Antibody substitutions against a DUF3846 domain-containing protein

The surface covered by the starting antibody Fv consisted mainly of loops on the target, a DUF3846 domain-containing protein from Bacteroidota. One loop offered a lysine beside an aspartate, and another offered a short hydrophobic stretch centred on a phenylalanine. All structures and binding outcomes described here came from computation rather than experiment.

Target sequence: MRFDKVVIYDFEGGKDIGLTIIDDNGRLAKTVKKQFVLDKGVIEKLSKRLGEKTSYGGATAFCFDPHVGLVYYLNGKVVAHVSICLDCNRLKSSIVIPAQKQGKVGEGDEVYYIADGLSKSFRKFINTLLIKHQFSHQIKPGSSFD

Starting design: VH: QVQLQESGPGLVKPSETLSLTCTVSGFSIRDGFWHWVRQAPGKGLEWLGVIDHLGNKFYNTPFTSRLTISVDTSKNQFSLKLSSVTAADTAVYYCARSNPNTSTHWGQGTLVTVSS VL: EIVLTQSPDFQSVTPKEKVTITCRASQSVGYWLHWYQQKPDQSPKLLIKHASTLASGIPSRFSGSGSGTDFTLTINSLEAEDAATYYCQQSFLLPFTFGQGTKLEIK

Predicted complex (target, then binder):
Amino acid sequence: MRFDKVVIYDFEGGKDIGLTIIDDNGRLAKTVKKQFVLDKGVIEKLSKRLGEKTSYGGATAFCFDPHVGLVYYLNGKVVAHVSICLDCNRLKSSIVIPAQKQGKVGEGDEVYYIADGLSKSFRKFINTLLIKHQFSHQIKPGSSFD
Amino acid sequence: QVQLQESGPGLVKPSETLSLTCTVSGFSIRDGFWHWVRQAPGKGLEWLGVIDHLGNKFYNTPFTSRLTISVDTSKNQFSLKLSSVTAADTAVYYCARSNPNTSTHWGQGTLVTVSS
Amino acid sequence: EIVLTQSPDFQSVTPKEKVTITCRASQSVGYWLHWYQQKPDQSPKLLIKHASTLASGIPSRFSGSGSGTDFTLTINSLEAEDAATYYCQQSFLLPFTFGQGTKLEIK
């Protein structure tokens, strides 16, 4: 995938309908509170972690209220986006992440994955970025996912 | 605008299969999660299971061997089958929609009596 | 499975008084706890979503508070129409679970 910029966003997905950082019309969420353009070294680490099997394998809660958005741009156009709900341990990506497909259940047309949540180490990696940029929603002490 | 309506036989014989359909109007069944909940006379609410439009489903533990929840996207309907019923399965059965996890739309409920 | 325990099971209340119903979860559900009102022969009606947010059309005398494991539904000035059974429900983990219910009656 080609890109020239990655931006991390602090935003509100919403408790009722957990909106992703980029909507179905390709528009950035209106609830963005903070954003930061990631430097090249961080982008390389982030992109590697997003594609690794060791970044997944966690359980998920039945919710989605994301507060962290990652958007990949090429010439000012969105080419991929990721929305993360740390409280629900859910990650949704605009492109398929093969490494995320873990804990297969079912057969044929009824296949789904029950271990597609973030691993503890990947949660820590994401939280390091949130702390660095003073984002409002960080991992809370005592989470059952840590 | 959104309406959910349960339909099916109100009387089922012991050992037979209870079968209900929920017809959804005002929303596409592709937009939400679809639940069955029941309430025995004079008792509390009991969550049975959920399905999405892709057929991904989860059944409450006591029902895993007897319960089947299905979706028919072409008819905008989802259904419940509960096998090997006894008098303990006599209840009002509700269908409900959540998105993703707030159940804001409920059917009116249908009483199913299990009796000889 | 997350068990929700309501208190009290039953309460007989004088109109205009403040009513408090509690719900305790066996493990944290964050803010993914909801309150429903059910009158006889009716479907449950959503009162409070996400612990503290009033549902559309619900009178302001109803309020909810709490997070994690301990939650409270408050009716600040009880009216006769509030006689009903009240349920908490968690939507954090499957299976979804309900509290056993709290029946309010008018003295």

Binder residues carry H: for the heavy chain or L: for the light chain, target residues have no prefix, and numbering is sequential along each chain. In the starting model, H:F33, L:L94 and L:F96 gathered around F62, while L:Y31, L:W32 and L:H50 lay against K15. Each trial was compared with the template, meaning the best design up to that point.

Trial 1 substituted W to H at position L:32, in CDR-L1. The predicted consequence was greatly weakened binding. The tryptophan had rested against K15, C63 and D65, whereas the variant could not be placed reliably on the target. A smaller, more polar ring may have been unable to cover that patch.

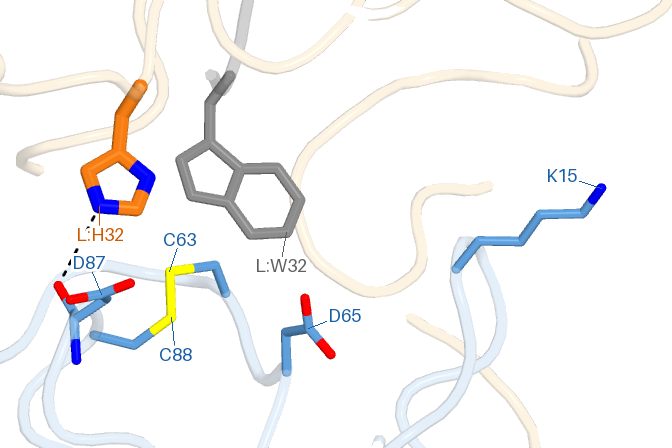
W to H at position L:32 near K15, C63 and D65, with the old side chain gray, the new one orange and target residues blue. These views use one predicted model apiece and draw its polar contacts as dashes; the text counts only contacts that most of the models share.

Under trial 2, G to I at position L:30 in CDR-L1, interaction with the target was predicted to be strongly favoured. Glycine had made no stable contact, but isoleucine reached D87. The added packing surface probably outweighed the loss of packing between L:K49 and D16. This variant became the template.

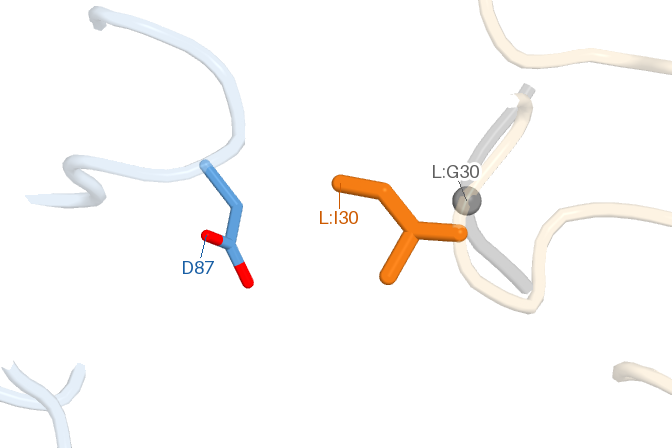
G to I at position L:30, beside D87.

Trial 3, Y to F at position L:31 in CDR-L1, was flagged for a large predicted affinity loss. Phenylalanine still lay against K15 but lacked the hydroxyl that had hydrogen-bonded to D65. Since the side chains differ only in that group, the bond appeared to matter.

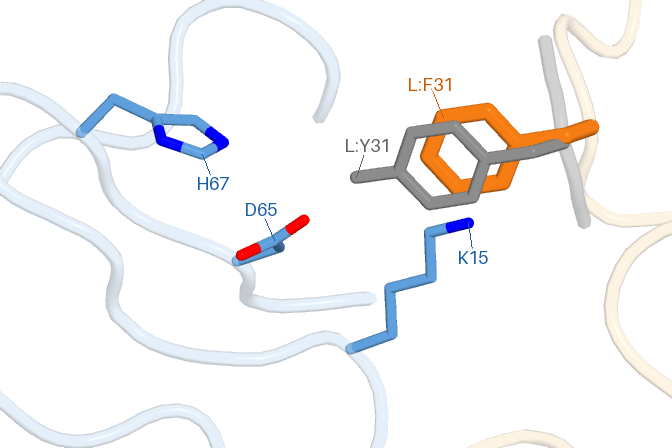
Y to F at position L:31, with K15, D65 and H67.

Trial 4 substituted F to W at position L:96, in CDR-L3, and lost heavily to the template on predicted binding. Either ring touched F62, and H:N101 even gained contact with C63. The contacts did not explain the loss, although the bulkier indole may have fitted poorly.

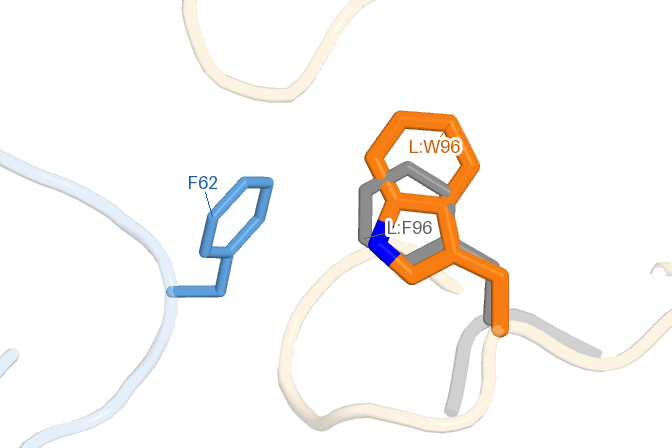
F to W at position L:96, beside F62.

With H to E at position L:50 in CDR-L2, the complex in trial 5 was expected to be much looser. Histidine had sat against K15 and D16, and the glutamate variant gave no dependable binding geometry. Repulsion between the new carboxylate and D16 was a plausible cause.

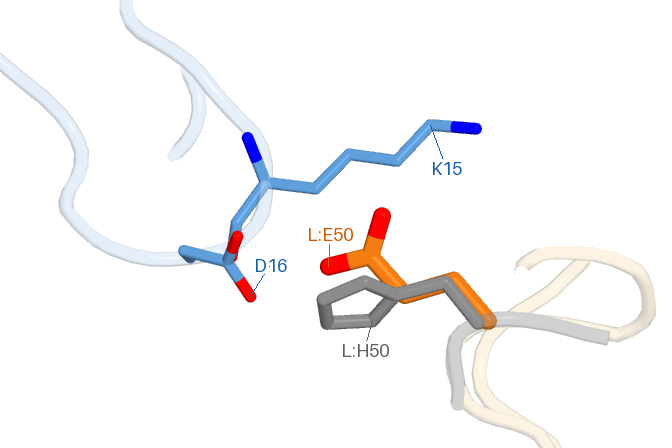
H to E at position L:50, laid onto the template's pose near K15 and D16.

Trial 6 substituted N to W at position H:56, in CDR-H2, and the computed consequence was strengthened binding. Asparagine had touched only Y112, while tryptophan contacted both Y112 and F62. Its broad ring probably helped by spanning the two aromatic side chains. The substitution joined L:I30 in the template.

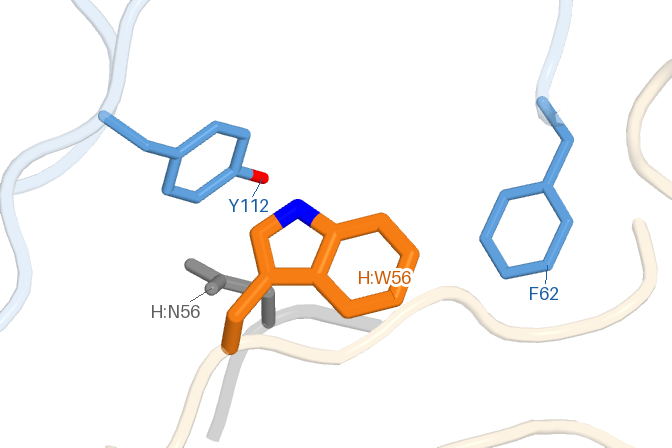
N to W at position H:56, with F62 and Y112.

Under trial 7, P to E at position H:100 in CDR-H3, the modelled interaction was favoured. Proline had only grazed D16, I17 and F62, whereas glutamate formed salt bridges with the strand residues R90 and K92. Nearby, H:N99 gained a hydrogen bond to the backbone of D16, and H:N101 to those of G14 and K15, although L:W32 lost contact with K15. Charge pairing probably helped, and removing proline may also have let the loop settle. The substitution was carried forward.

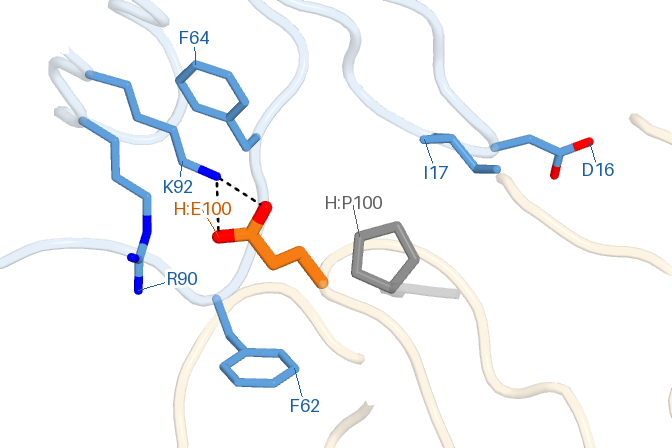
P to E at position H:100, with D16, I17, F62, R90 and K92.

Trial 8, F to M at position H:33 in CDR-H1, drew a flag for a large loss of computed affinity. Methionine kept contact with F62, but the template's hydrogen bond from H:T102 to the D16 backbone disappeared. A flexible chain seemed a poor replacement for a rigid ring against F62.

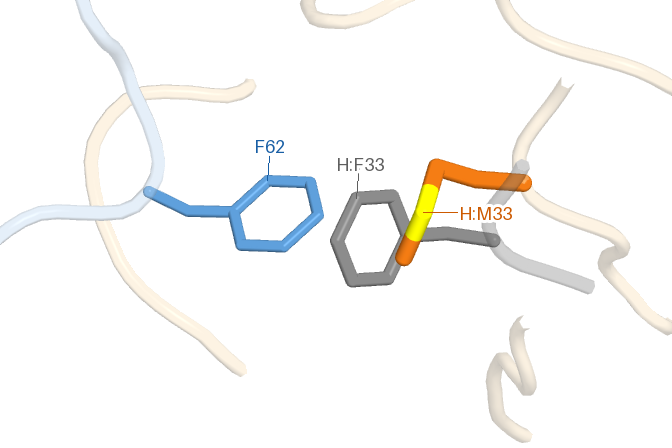
F to M at position H:33, beside F62.

Against the template, Y to W at position L:31 lost on predicted binding in trial 9. Tryptophan retained the K15 contact without the hydrogen bond to D65. The penalty was milder than phenylalanine's had been on an earlier template, perhaps because the larger ring offered some compensation.

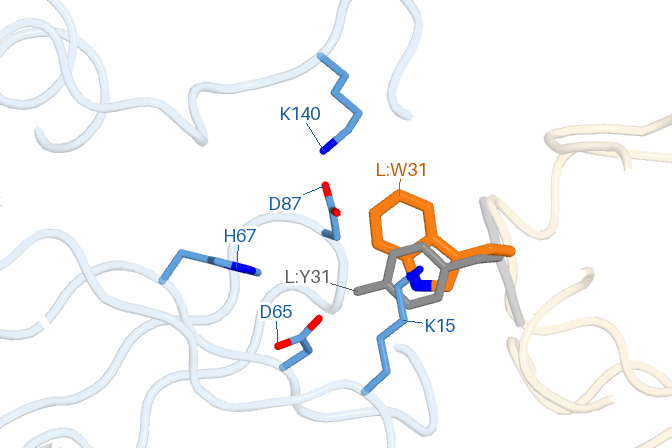
Y to W at position L:31, with K15, D65, H67 and D87.

Trial 10 substituted Y to L at position L:31, and the complex was predicted to be far looser. Leucine scarcely reached K15 and made no bond to D65, and H:T102 lost its bond to the D16 backbone. The position appeared to use both the ring and the hydroxyl of tyrosine.

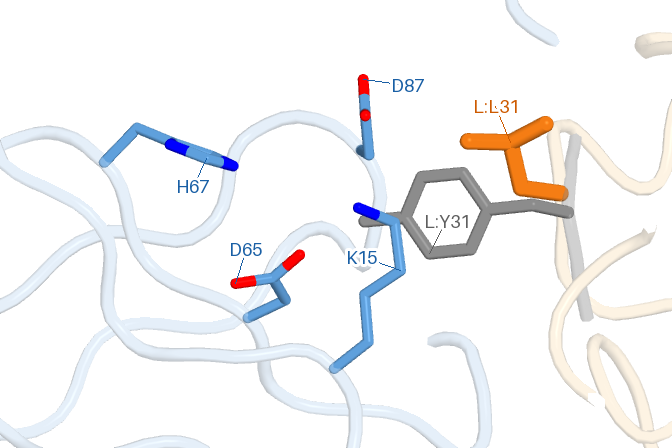
Y to L at position L:31, with K15, D65, H67 and D87.

In trial 11, the expected consequence of F to I at position H:33 was much weaker binding. Isoleucine still touched F62, but hydrogen bonds from H:N101 to the G14 backbone and H:T102 to the D16 backbone were lost. As with methionine, hydrophobicity alone seemed insufficient, and the phenyl ring may also have supported CDR-H3.

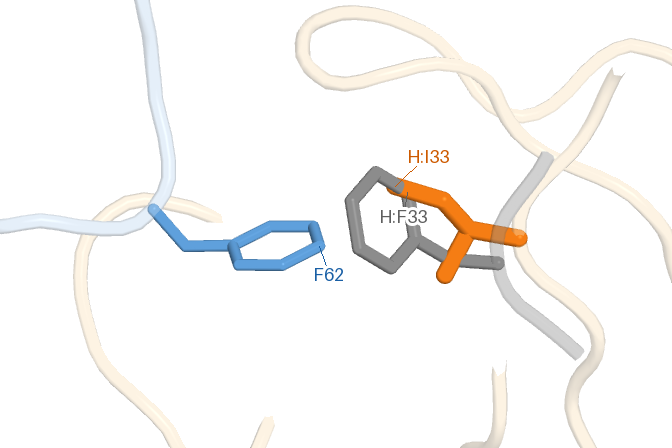
F to I at position H:33, beside F62.

Under trial 12, I to L at position L:30, the predicted interaction was essentially unaffected. Both isomers lay against D87, suggesting that aliphatic bulk mattered more than where the chain branched. The template kept isoleucine.

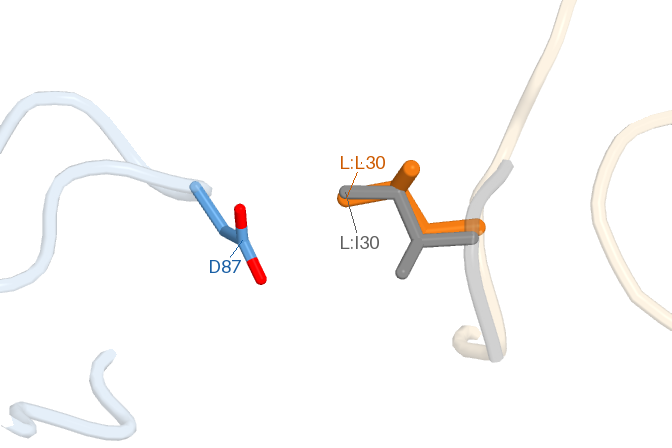
I to L at position L:30, beside D87.

Trial 13, F to E at position L:96, was flagged for a steep drop in predicted affinity. Glutamate made only glancing contact with F62, where phenylalanine had packed. It probably cost hydrophobic contact while placing a charge in nonpolar surroundings. Together with the tryptophan result, this suggested a need for both the size and the character of phenylalanine.

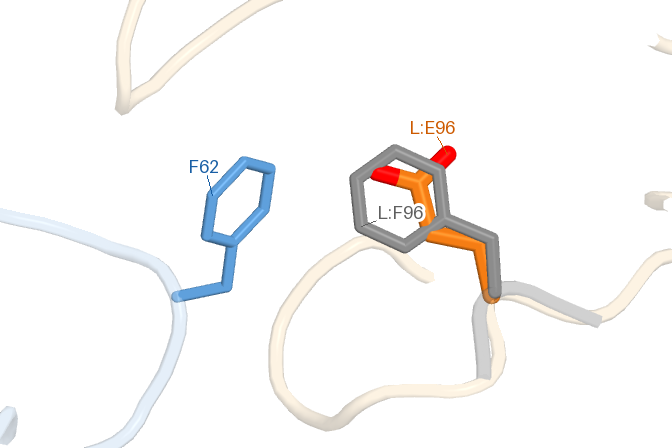
F to E at position L:96, beside F62.

Trial 14 substituted W to F at position L:32 and fell behind the template on modelled binding. Phenylalanine kept C63 but exchanged D65 for C88, and H:N101 lost its bond to the G14 backbone. With histidine also disfavoured, the full indole seemed the best match for this patch.

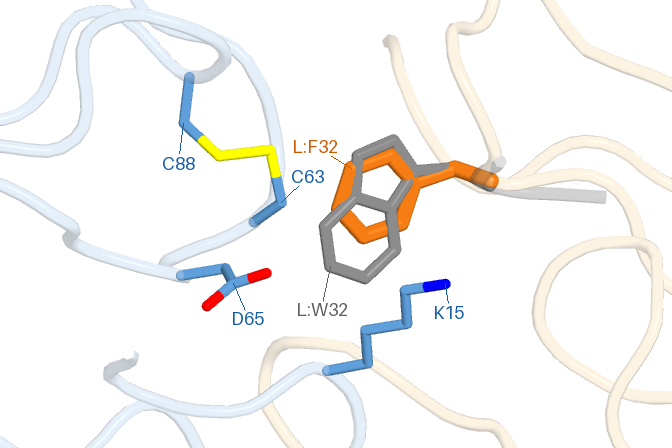
W to F at position L:32, with K15, C63, D65 and C88.

With N to Q at position H:101 in CDR-H3, the complex in trial 15 was predicted to be about as tight as the template's. Glutamine kept the K15 contact and the hydrogen bond to the F64 backbone, but traded bonds to the G14 and K15 backbones for packing against D16 and I17. H:N99 and H:T102 lost their bonds to D16, while H:E100 gained packing and a backbone hydrogen bond with F64, and L:W32 reached C88. Gains and losses apparently cancelled, and asparagine stayed.

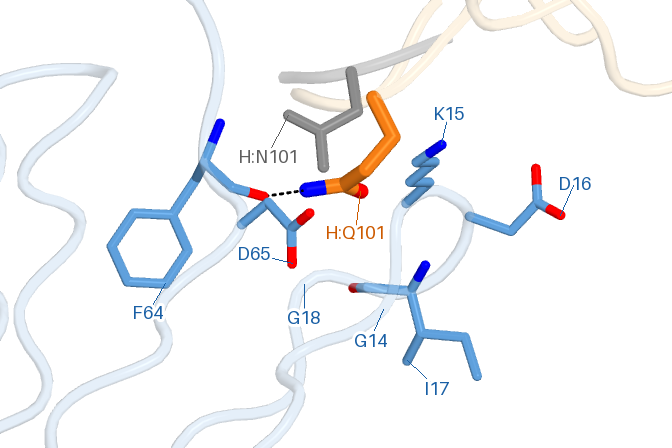
N to Q at position H:101, with G14, K15, D16, I17 and F64.

Trial 16 substituted W to D at position H:56, with sharply weakened binding as the predicted consequence. Tryptophan had bridged F62 and Y112, and no trustworthy placement emerged for the variant. A short, charged side chain presumably could not replace that aromatic surface.

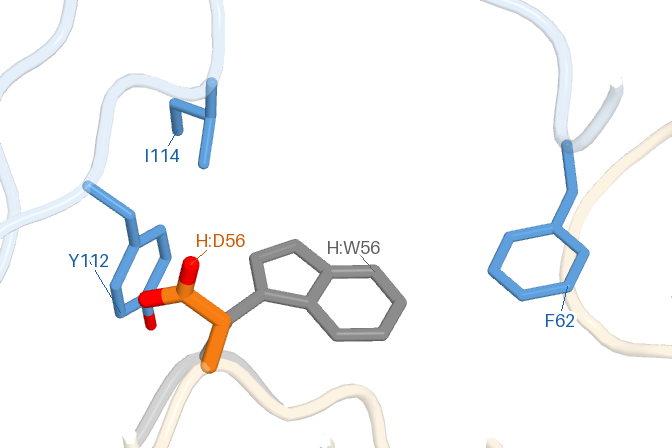
W to D at position H:56, laid onto the template's pose near F62, Y112 and I114.

Under trial 17, H to R at position L:50, the computed interaction was strongly disfavoured. Arginine stayed against K15 and formed a salt bridge with D16, but gave up histidine's packing against D16 and its hydrogen bond to the K15 backbone. H:T102 also lost its bond to D16, and L:W32 its contact with D65. Since both glutamate and arginine fared badly, the compact fit of histidine probably mattered more than charge.

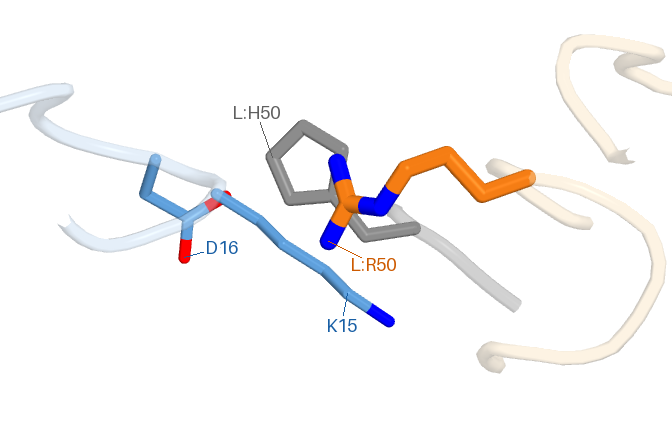
H to R at position L:50, with K15 and D16.

The best design overall was the template established in trial 7, which combined G to I at position L:30, N to W at position H:56 and P to E at position H:100. It ranked far above the start on predicted binding, and its interface was modelled with confidence.

Final design: VH: QVQLQESGPGLVKPSETLSLTCTVSGFSIRDGFWHWVRQAPGKGLEWLGVIDHLGWKFYNTPFTSRLTISVDTSKNQFSLKLSSVTAADTAVYYCARSNENTSTHWGQGTLVTVSS VL: EIVLTQSPDFQSVTPKEKVTITCRASQSVIYWLHWYQQKPDQSPKLLIKHASTLASGIPSRFSGSGSGTDFTLTINSLEAEDAATYYCQQSFLLPFTFGQGTKLEIK

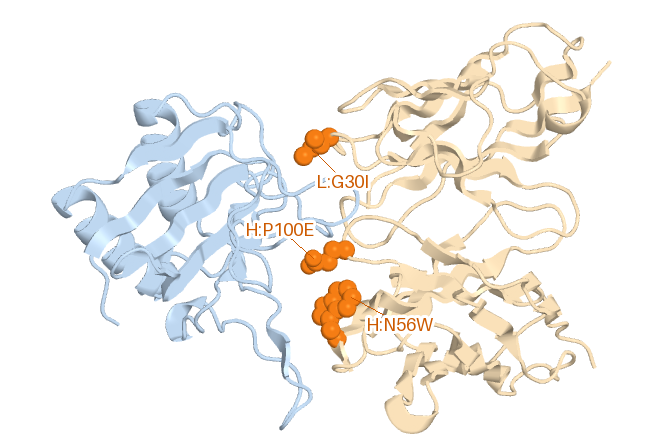
The whole final complex, with the target pale blue, the binder pale orange and side chains that differ from the start as orange spheres.

The predictions favoured a binder that surrounded F62 with aromatic rings: phenylalanine at H:33 and L:96, and tryptophan at H:56 extending to Y112. Around K15, D16 and D65, they favoured tyrosine at L:31, tryptophan at L:32 and histidine at L:50. They also favoured glutamate at H:100 to pair with R90 and K92, and isoleucine or leucine at L:30 to reach D87, while H:101 accepted either asparagine or glutamine. L:F92, L:L93 and L:L94 covered A61 to C63, and L:K49 paired with D16, but these were never varied. The changes to avoid, by the same predictions, were replacing interface rings with aliphatic chains or rings of another size, removing the L:31 hydroxyl, placing an acid at H:56 or L:96, and putting either charge at L:50.